A nanobody against an aldehyde-activating protein

The surface this binder covers is mostly β-strand, with a few loop residues at its edges, and it mixes arginines and glutamates with small hydrophobic side chains. It belongs to an aldehyde-activating protein from a Deltaproteobacteria bacterium, and the sequence shown may be one domain of that protein. The binder is a 116-residue nanobody (VHH). All structures and effects described here come from computation: they are plausible predictions that no experiment has checked.

Target: MRLEGTCHCGNIAIVLETEQAPRDLPLRACACSFCRRHGARTTSDPAGRARVGIQDRALTSRYVFGLRTAEMVVCARCGVYCGAVMREGKQAWAVLNANLFLDPAFDRSAQSVSYEGETAEQRIARRKRLWTPVELLEP

Starting binder: EVQLVESGGGLVQAGGSLRLSCAASGSISSINAMGWYRQAPGKQRVVVASISRSGLIKYSNSVKGRFTISRDNAKNTVYLQMNSLKPEDTAVYYCWLEGRRLRAYWGQGTQVTVSS

The two are predicted to dock like this:
Amino acid sequence: MRLEGTCHCGNIAIVLETEQAPRDLPLRACACSFCRRHGARTTSDPAGRARVGIQDRALTSRYVFGLRTAEMVVCARCGVYCGAVMREGKQAWAVLNANLFLDPAFDRSAQSVSYEGETAEQRIARRKRLWTPVELLEP
Amino acid sequence: EVQLVESGGGLVQAGGSLRLSCAASGSISSINAMGWYRQAPGKQRVVVASISRSGLIKYSNSVKGRFTISRDNAKNTVYLQMNSLKPEDTAVYYCWLEGRRLRAYWGQGTQVTVSS
Repeated sequence: MRLEGTCHCGNIAIVLETEQAPRDLPLRACACSFCRRHGARTTSDPAGRARVGIQDRALTSRYVFGLRTAEMVVCARCGVYCGAVMREGKQAWAVLNANLFLDPAFDRSAQSVSYEGETAEQRIARRKRLWTPVELLEP
Repeated sequence: EVQLVESGGGLVQAGGSLRLSCAASGSISSINAMGWYRQAPGKQRVVVASISRSGLIKYSNSVKGRFTISRDNAKNTVYLQMNSLKPEDTAVYYCWLEGRRLRAYWGQGTQVTVSS
């Protein structure tokens, strides 16, 4: 399976390649104040591969807050939150906003999740286990 | 416009081998990845193998150790060497290419049939 989506203006594209059916992918709604403000519902596959493509770097925000362990990729032109990326050396992992896929397989309830109280180390370890290996493609 | 032409499909006995090729032509100035998907009758099209611009190779679990993807950059051609073929590998095999905007382009497909 190949799931494709863009932000509203097309500046940022996301791809998830997975052997799972889209309806079997996790759909999580993080309770943090950033994700709640966006109404974000994220998905990932640790056995899959993701790509995030950026057309114009100047129109792309990489927002960092809290423990500062990941960057939230937001299109500065149209305001769409596309996903979060965590880097460690040459490796990177992402969680993707499933709303961008515009796929009926995600027309279901998301699992509410809260990561309040995690240390930075616990957060990084969880993401390495659950997020998708990602390649960030920039001009 | 990008065009993809697959070749090398056919009928083969179980345990045999086939080599698929796919030549890309047209406006191919920005290729992020190329590879192969397959679709068995009544099933969804699924990934088989891919190779990125950076050389990252991925295989589906069902073909690891039996299939090998490779690329000839001078000819803009991707190959799939398929060894130890099983009846379960019977499908239409589609070449695909991912452009700079992460849009996928597809070939017309080539039939692979593995008889017992």

Residues are numbered sequentially along each chain, with no antibody numbering scheme. Mutations are always in the binder, and each mutant is compared with its parent, the best design up to that point.

1. True or false: E98L+L102P would outperform the parent in binding the target? Prediction: false, it would underperform. In the parent's CDR3, E98 forms salt bridges with target R2 and R51. Binder L102 packs against target A13, V15, R51, V52 and G53, and its backbone hydrogen-bonds to R2. The mutant has no reliable pose. Leucine cannot form salt bridges and proline lacks a backbone NH, so either mutation could be responsible.

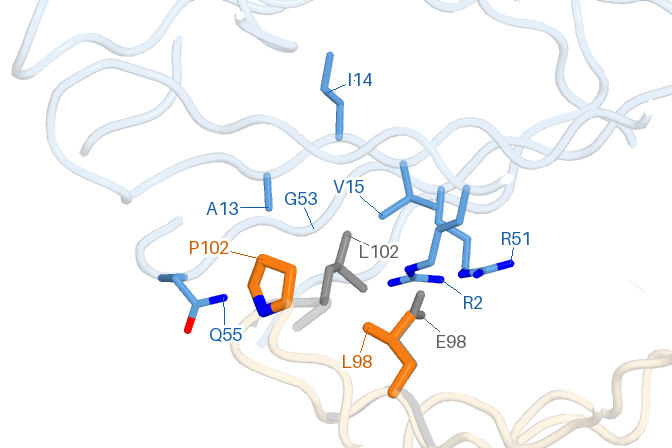
E98L+L102P laid onto the parent's pose near target R2, V15 and R51, with old side chains gray, new ones orange and target residues blue. Each close-up shows one of several predicted models, with close polar atoms joined by dashes; the discussion ignores those that don't recur across predictions.

2. What is the verdict on N32K? Prediction: detrimental. N32, in CDR1, rests against target L137, and with lysine there the model cannot place the binder with confidence. A longer, positive side chain may be unwelcome between that leucine and the nearby target R51.

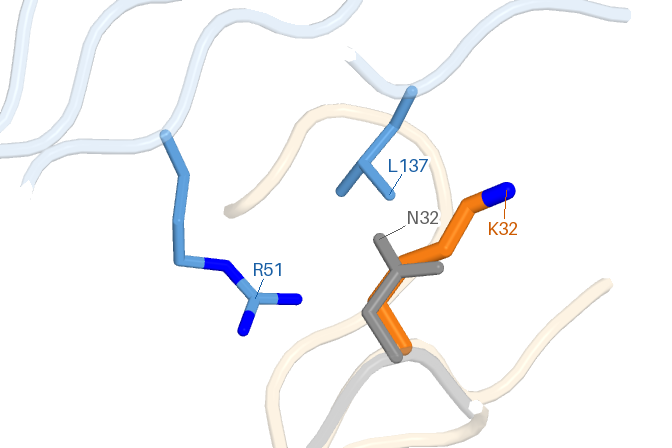
N32K with target R51 and L137.

3. Is binding to the target diminished in the L102F mutant? Prediction: yes, diminished. The parent's leucine lies on the patch around target A13, V15 and G53, while the mutant finds no dependable binding position. Phenylalanine is also hydrophobic, so this patch probably selects for size and shape as well.

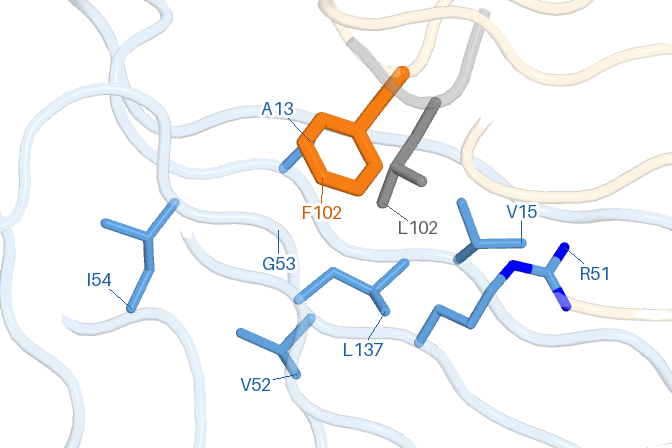
L102F with target A13, V15, R51, V52 and G53.

4. With S50R, would the binder hold the target more firmly? Prediction: no, less firmly. S50, in CDR2, only grazes target E17, and the arginine mutant's placement is uncertain. Arginine could in principle pair with that glutamate, but it probably brings too much bulk and charge close to target R49 and R51.

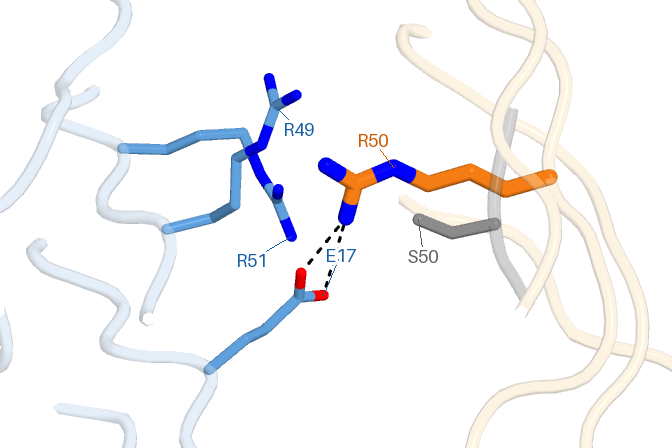
S50R with target E17, R49 and R51.

5. How would you characterise the outcome of S52K? Prediction: impaired binding. Binder S52, also in CDR2, makes marginal contact with target E135. Lysine offers the opposite charge, yet no convincing complex emerges. The contacts do not explain this, though a shortage of room is one possibility.

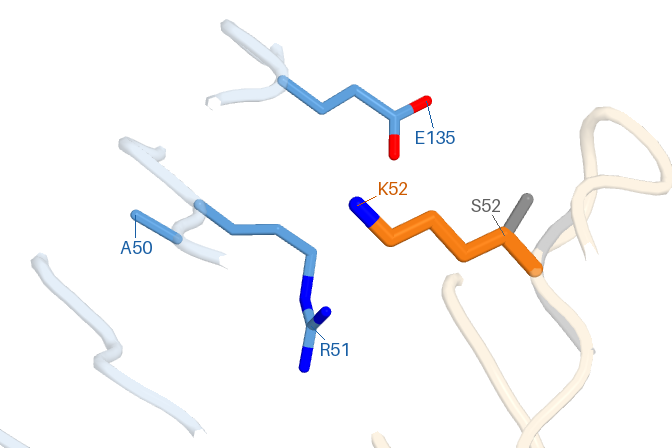
S52K laid onto the parent's pose, with target A50, R51 and E135.

6. True or false: L56G+E98D would outperform the parent? Prediction: false, it would bind less well. L56, in CDR2, only brushes target R49, whereas binder E98 bridges target R2 and R51. The mutant does not settle into a clear pose. Aspartate may be too short to reach both arginines, and glycine may loosen CDR2; the two effects cannot be separated.

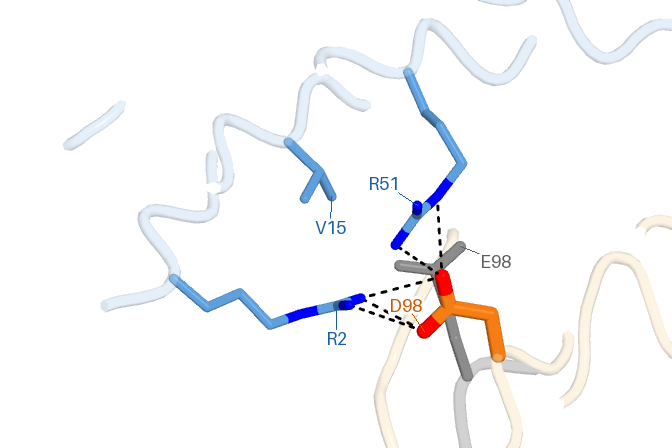
E98D with target R2, V15 and R51.

7. What is the verdict on K58Y? Prediction: beneficial. In CDR2, K58 lies against target R49, placing two positive side chains together. Tyrosine keeps that contact and adds target G48. Hydrogen bonds also appear from binder Y37 to target E17, and from binder S52 and S54 to target E135. An uncharged side chain beside the arginine probably lets this face sit better. K58Y is carried forward.

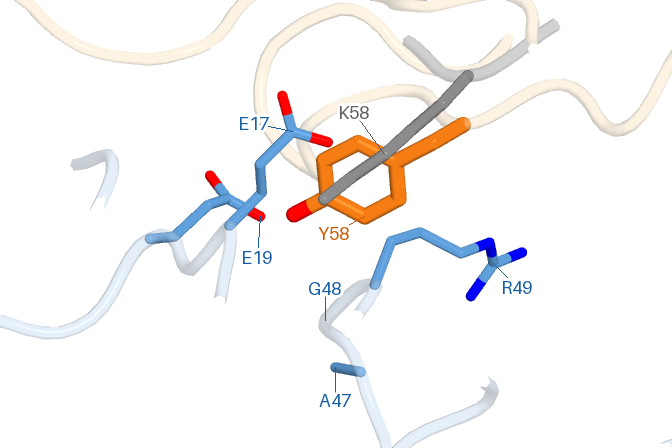
K58Y with target E17, G48 and R49.

8. Is binding diminished in R101Q+L102G? Prediction: yes, greatly. In the parent's CDR3, R101 leans on target Q55, and L102 covers its patch, which now includes target I14. No trustworthy pose remains in the mutant. Glycine leaves nothing to cover the patch, a likely cost, although the shorter, neutral side chain at 101 may contribute.

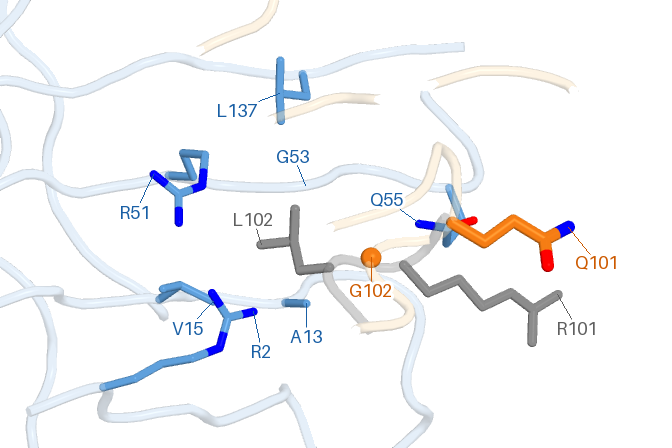
R101Q+L102G laid onto the parent's pose, with target A13, V15, G53 and Q55.

9. With S30V+L56M, would the binder hold the target more firmly? Prediction: yes, more firmly. Position 30, in CDR1, has no lasting target contact as either residue. Binder L56 packs on target E135, whereas the flexible methionine lies against R49 and P133. Binder A33 gains contact with target R51, S50 hydrogen-bonds to target E17 as Y37 lets go of it, and binder R53 bonds to the backbone of target E138. The contacts point toward methionine, but neither mutation is tested alone. Both are carried forward.

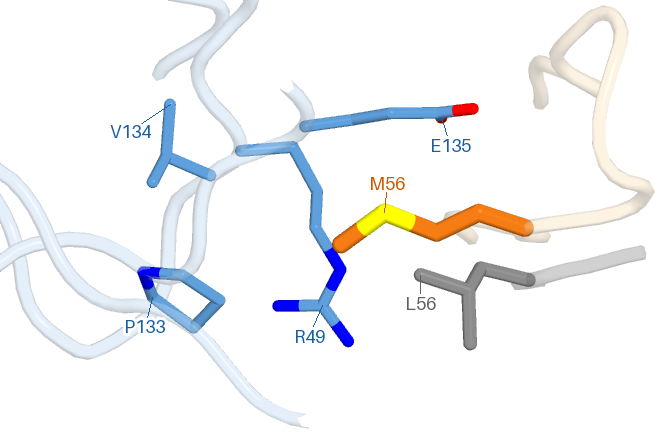
L56M with target R49, P133 and E135.

10. How would you characterise the outcome of A33G+M56I? Prediction: impaired binding. In CDR1, glycine retains little of A33's contact with target R51. Isoleucine at 56 gives up target R49 and P133 for E135. Binder S50 loses its bond to target E17, and binder S60 and N61 leave target E19. New hydrogen bonds from binder N32, Y37 and R45, to target R51, E17 and M1 respectively, apparently do not compensate. Either mutation could drive the shift.

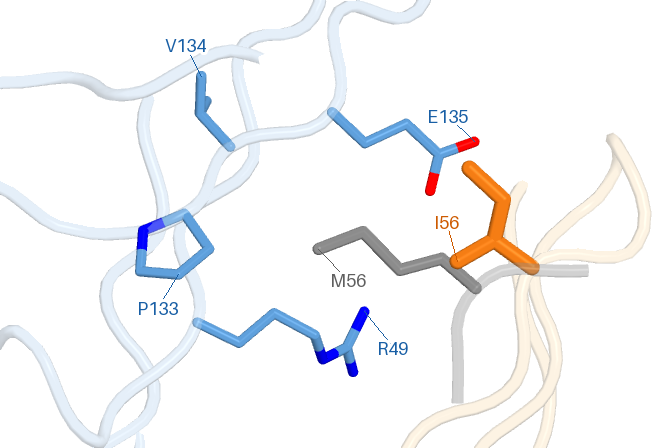
M56I with target R49, P133 and E135.

11. True or false: R53S+L102F would outperform the parent? Prediction: false, it would underperform by a wide margin. Binder R53, in CDR2, hydrogen-bonds to the backbone of target E138, probably beyond a serine's reach, and L102 occupies its usual patch. The mutant cannot be positioned reliably. L102F is unfavorable alone in mutant 3, but the share due to R53S is unknown.

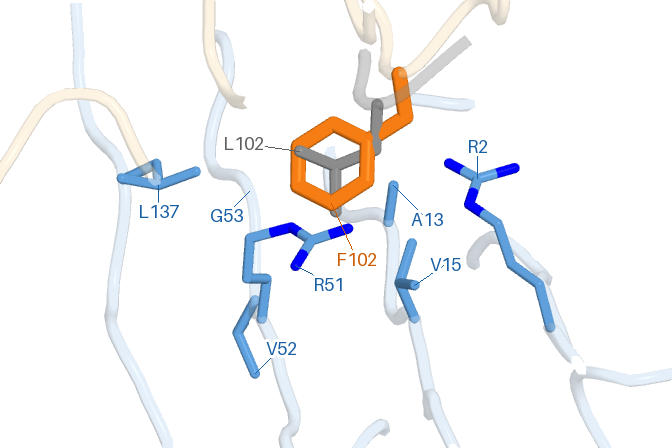
L102F with target R2, A13, V15 and G53.

12. What is the verdict on E98D+R101K? Prediction: strongly detrimental. Both mutations preserve charge, yet the model no longer finds a clear binding mode. In the parent, E98 pairs with target R2 and R51, and R101 contacts target Q55. Reach and shape therefore seem to matter at one or both of these CDR3 positions.

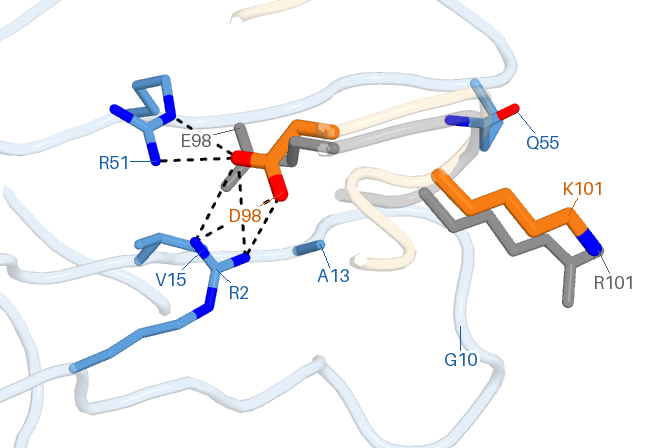
E98D+R101K with target R2, R51 and Q55.

13. Is binding diminished in Y58E+L102V? Prediction: yes, severely. Binder Y58 packs on target G48 and R49, and L102 spans the patch from target A13 to G53. The mutant's pose is unresolved. Glutamate might pair with R49, but it would also sit near target E17 and E19, while valine may be too short to cover the patch. Neither mutation can be singled out.

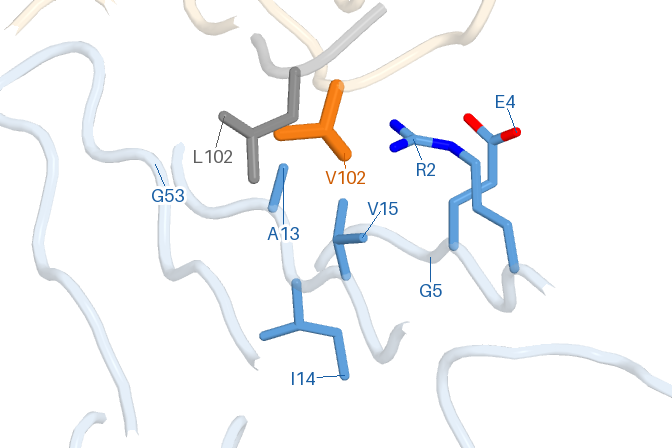
L102V with target A13, I14, V15 and G53.

14. With S50T+L102G, would the binder hold the target more firmly? Prediction: no, far less firmly. Binder S50 hydrogen-bonds to target E17, and threonine keeps the hydroxyl while adding a methyl group. Glycine removes all of L102's side-chain packing. No credible complex results. The lost leucine is the more obvious suspect, so this says little about threonine.

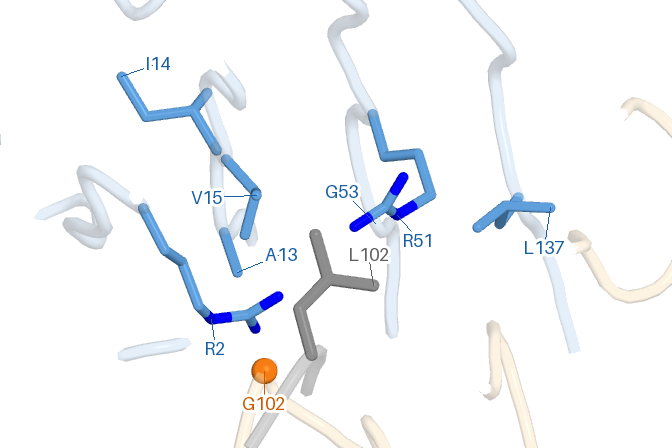
L102G laid onto the parent's pose, with target A13, I14, V15 and G53.

15. How would you characterise the outcome of S50D? Prediction: impaired binding. Aspartate gains packing and a salt bridge with target R49, but replaces the hydrogen bond to target E17 with a like-charge encounter. Binder E98 also ends up near E17. Although binder Y37 regains its E17 bond, it loses target R2, while A33 loses target R51 and M56 loses target R49. Together with S50R, this suggests that the position suits a small, neutral residue.

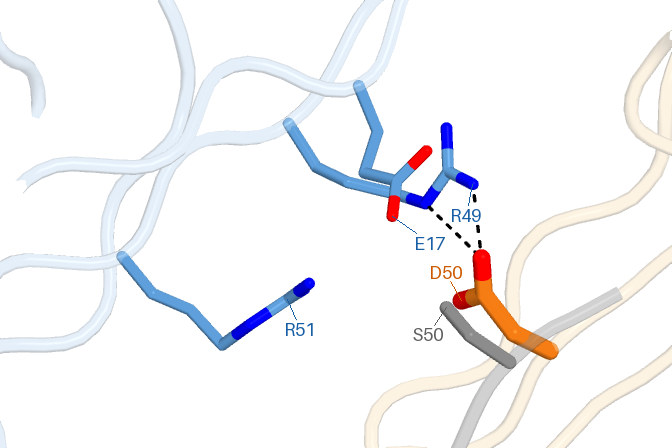
S50D with target E17, R49 and R51.

16. True or false: M56F+E98G would outperform the parent? Prediction: false, it would fall far short. Binder M56 lies against target R49 and P133, and E98 holds target R2 and R51. The model is unsure where the mutant sits. Glycine cannot make either salt bridge, and a rigid ring may fit poorly where methionine bends; either or both could account for the drop.

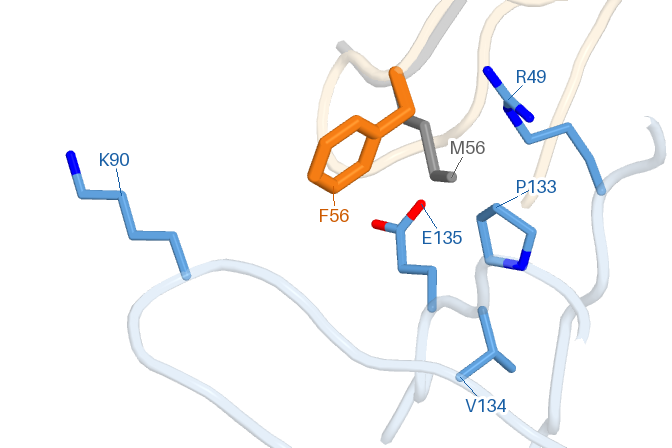
M56F laid onto the parent's pose, with target R49, P133 and E135.

17. What is the verdict on A33Q+L102V? Prediction: strongly detrimental. The methyl group of binder A33 rests on target R51, which L102 also contacts, and the mutant has no well-defined pose. Glutamine may crowd that arginine, and valine may leave the neighboring patch partly bare. Their separate contributions are unknown.

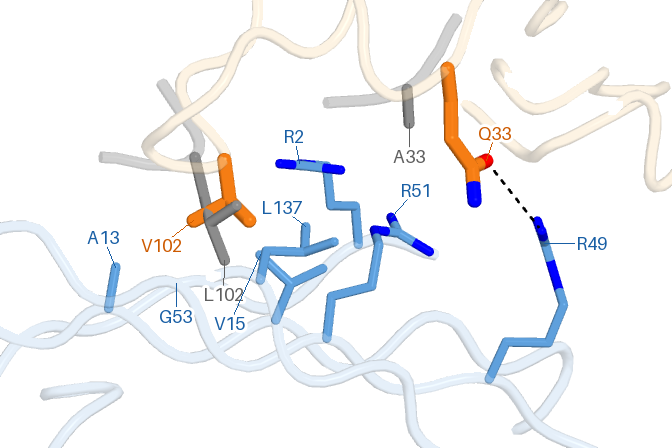
A33Q+L102V with target A13, V15, R49 and R51.

18. Is binding diminished in I57V+Y58L? Prediction: no, it is greatly enhanced. In CDR2, I57 scarcely meets target R49, whereas V57 hydrogen-bonds to it through the backbone. Leucine at 58 keeps R49 and trades target G48 for E17. Binder Y37 gains contact with target M1 and a hydrogen bond to E17, and M56 adds target E135, although binder R53 loses its bond to target E138. The smaller side chains may let CDR2 settle closer, but the credit belongs to the pair. Both are carried forward.

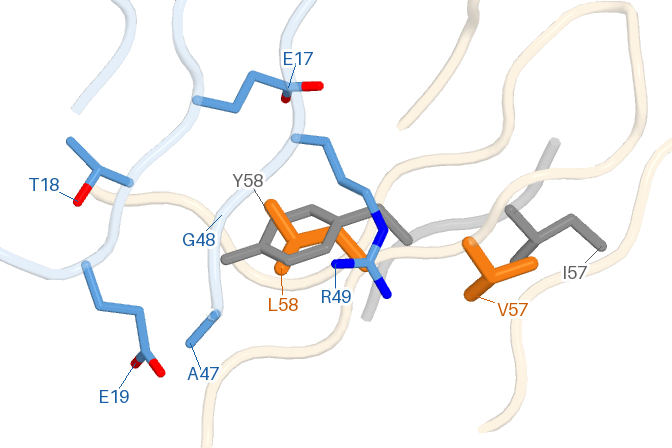
I57V+Y58L with target E17, G48 and R49.

The best design overall is mutant 18, which differs from the start by S30V+L56M+I57V+K58L. Its predicted binding is far better than the starting binder's, and its interface is modelled with confidence.

Final binder: EVQLVESGGGLVQAGGSLRLSCAASGSISVINAMGWYRQAPGKQRVVVASISRSGMVLYSNSVKGRFTISRDNAKNTVYLQMNSLKPEDTAVYYCWLEGRRLRAYWGQGTQVTVSS

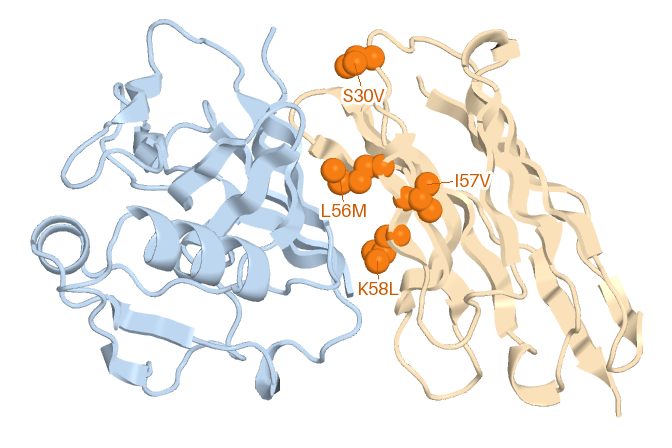
The whole final complex, with the target pale blue, the binder pale orange and the side chains that differ from the start as orange spheres.

What does this target want from a binder? In CDR3, the predictions favor leucine at 102 on the patch around target A13, I14, V15 and G53, glutamate at 98 bridging target R2 and R51, and arginine at 101 against target Q55. Every mutant that alters these positions is predicted to bind less well, although only L102F is tested alone.

In CDR2, the predictions favor uncharged side chains along target R49: methionine at 56, which also reaches P133 and E135, valine at 57 with its backbone hydrogen bond, and leucine at 58. Small hydroxyl side chains suit the target's glutamates, with binder S50 bonding to E17 and S52 and S54 to E135. In CDR1, N32 and A33 rest on target L137 and R51, while framework Y37 bonds to target E17, and S60 and N61 to target E19.

The predictions argue against lysine at 32, 52 or 58, a charge of either sign at 50, and phenylalanine at 102. More tentatively, they discourage shortening 98 or 102. An opposite charge nearby is not reason enough for a mutation: on a surface where acids and bases lie so close together, the predictions favor side chains that fit the space and spare the existing contacts.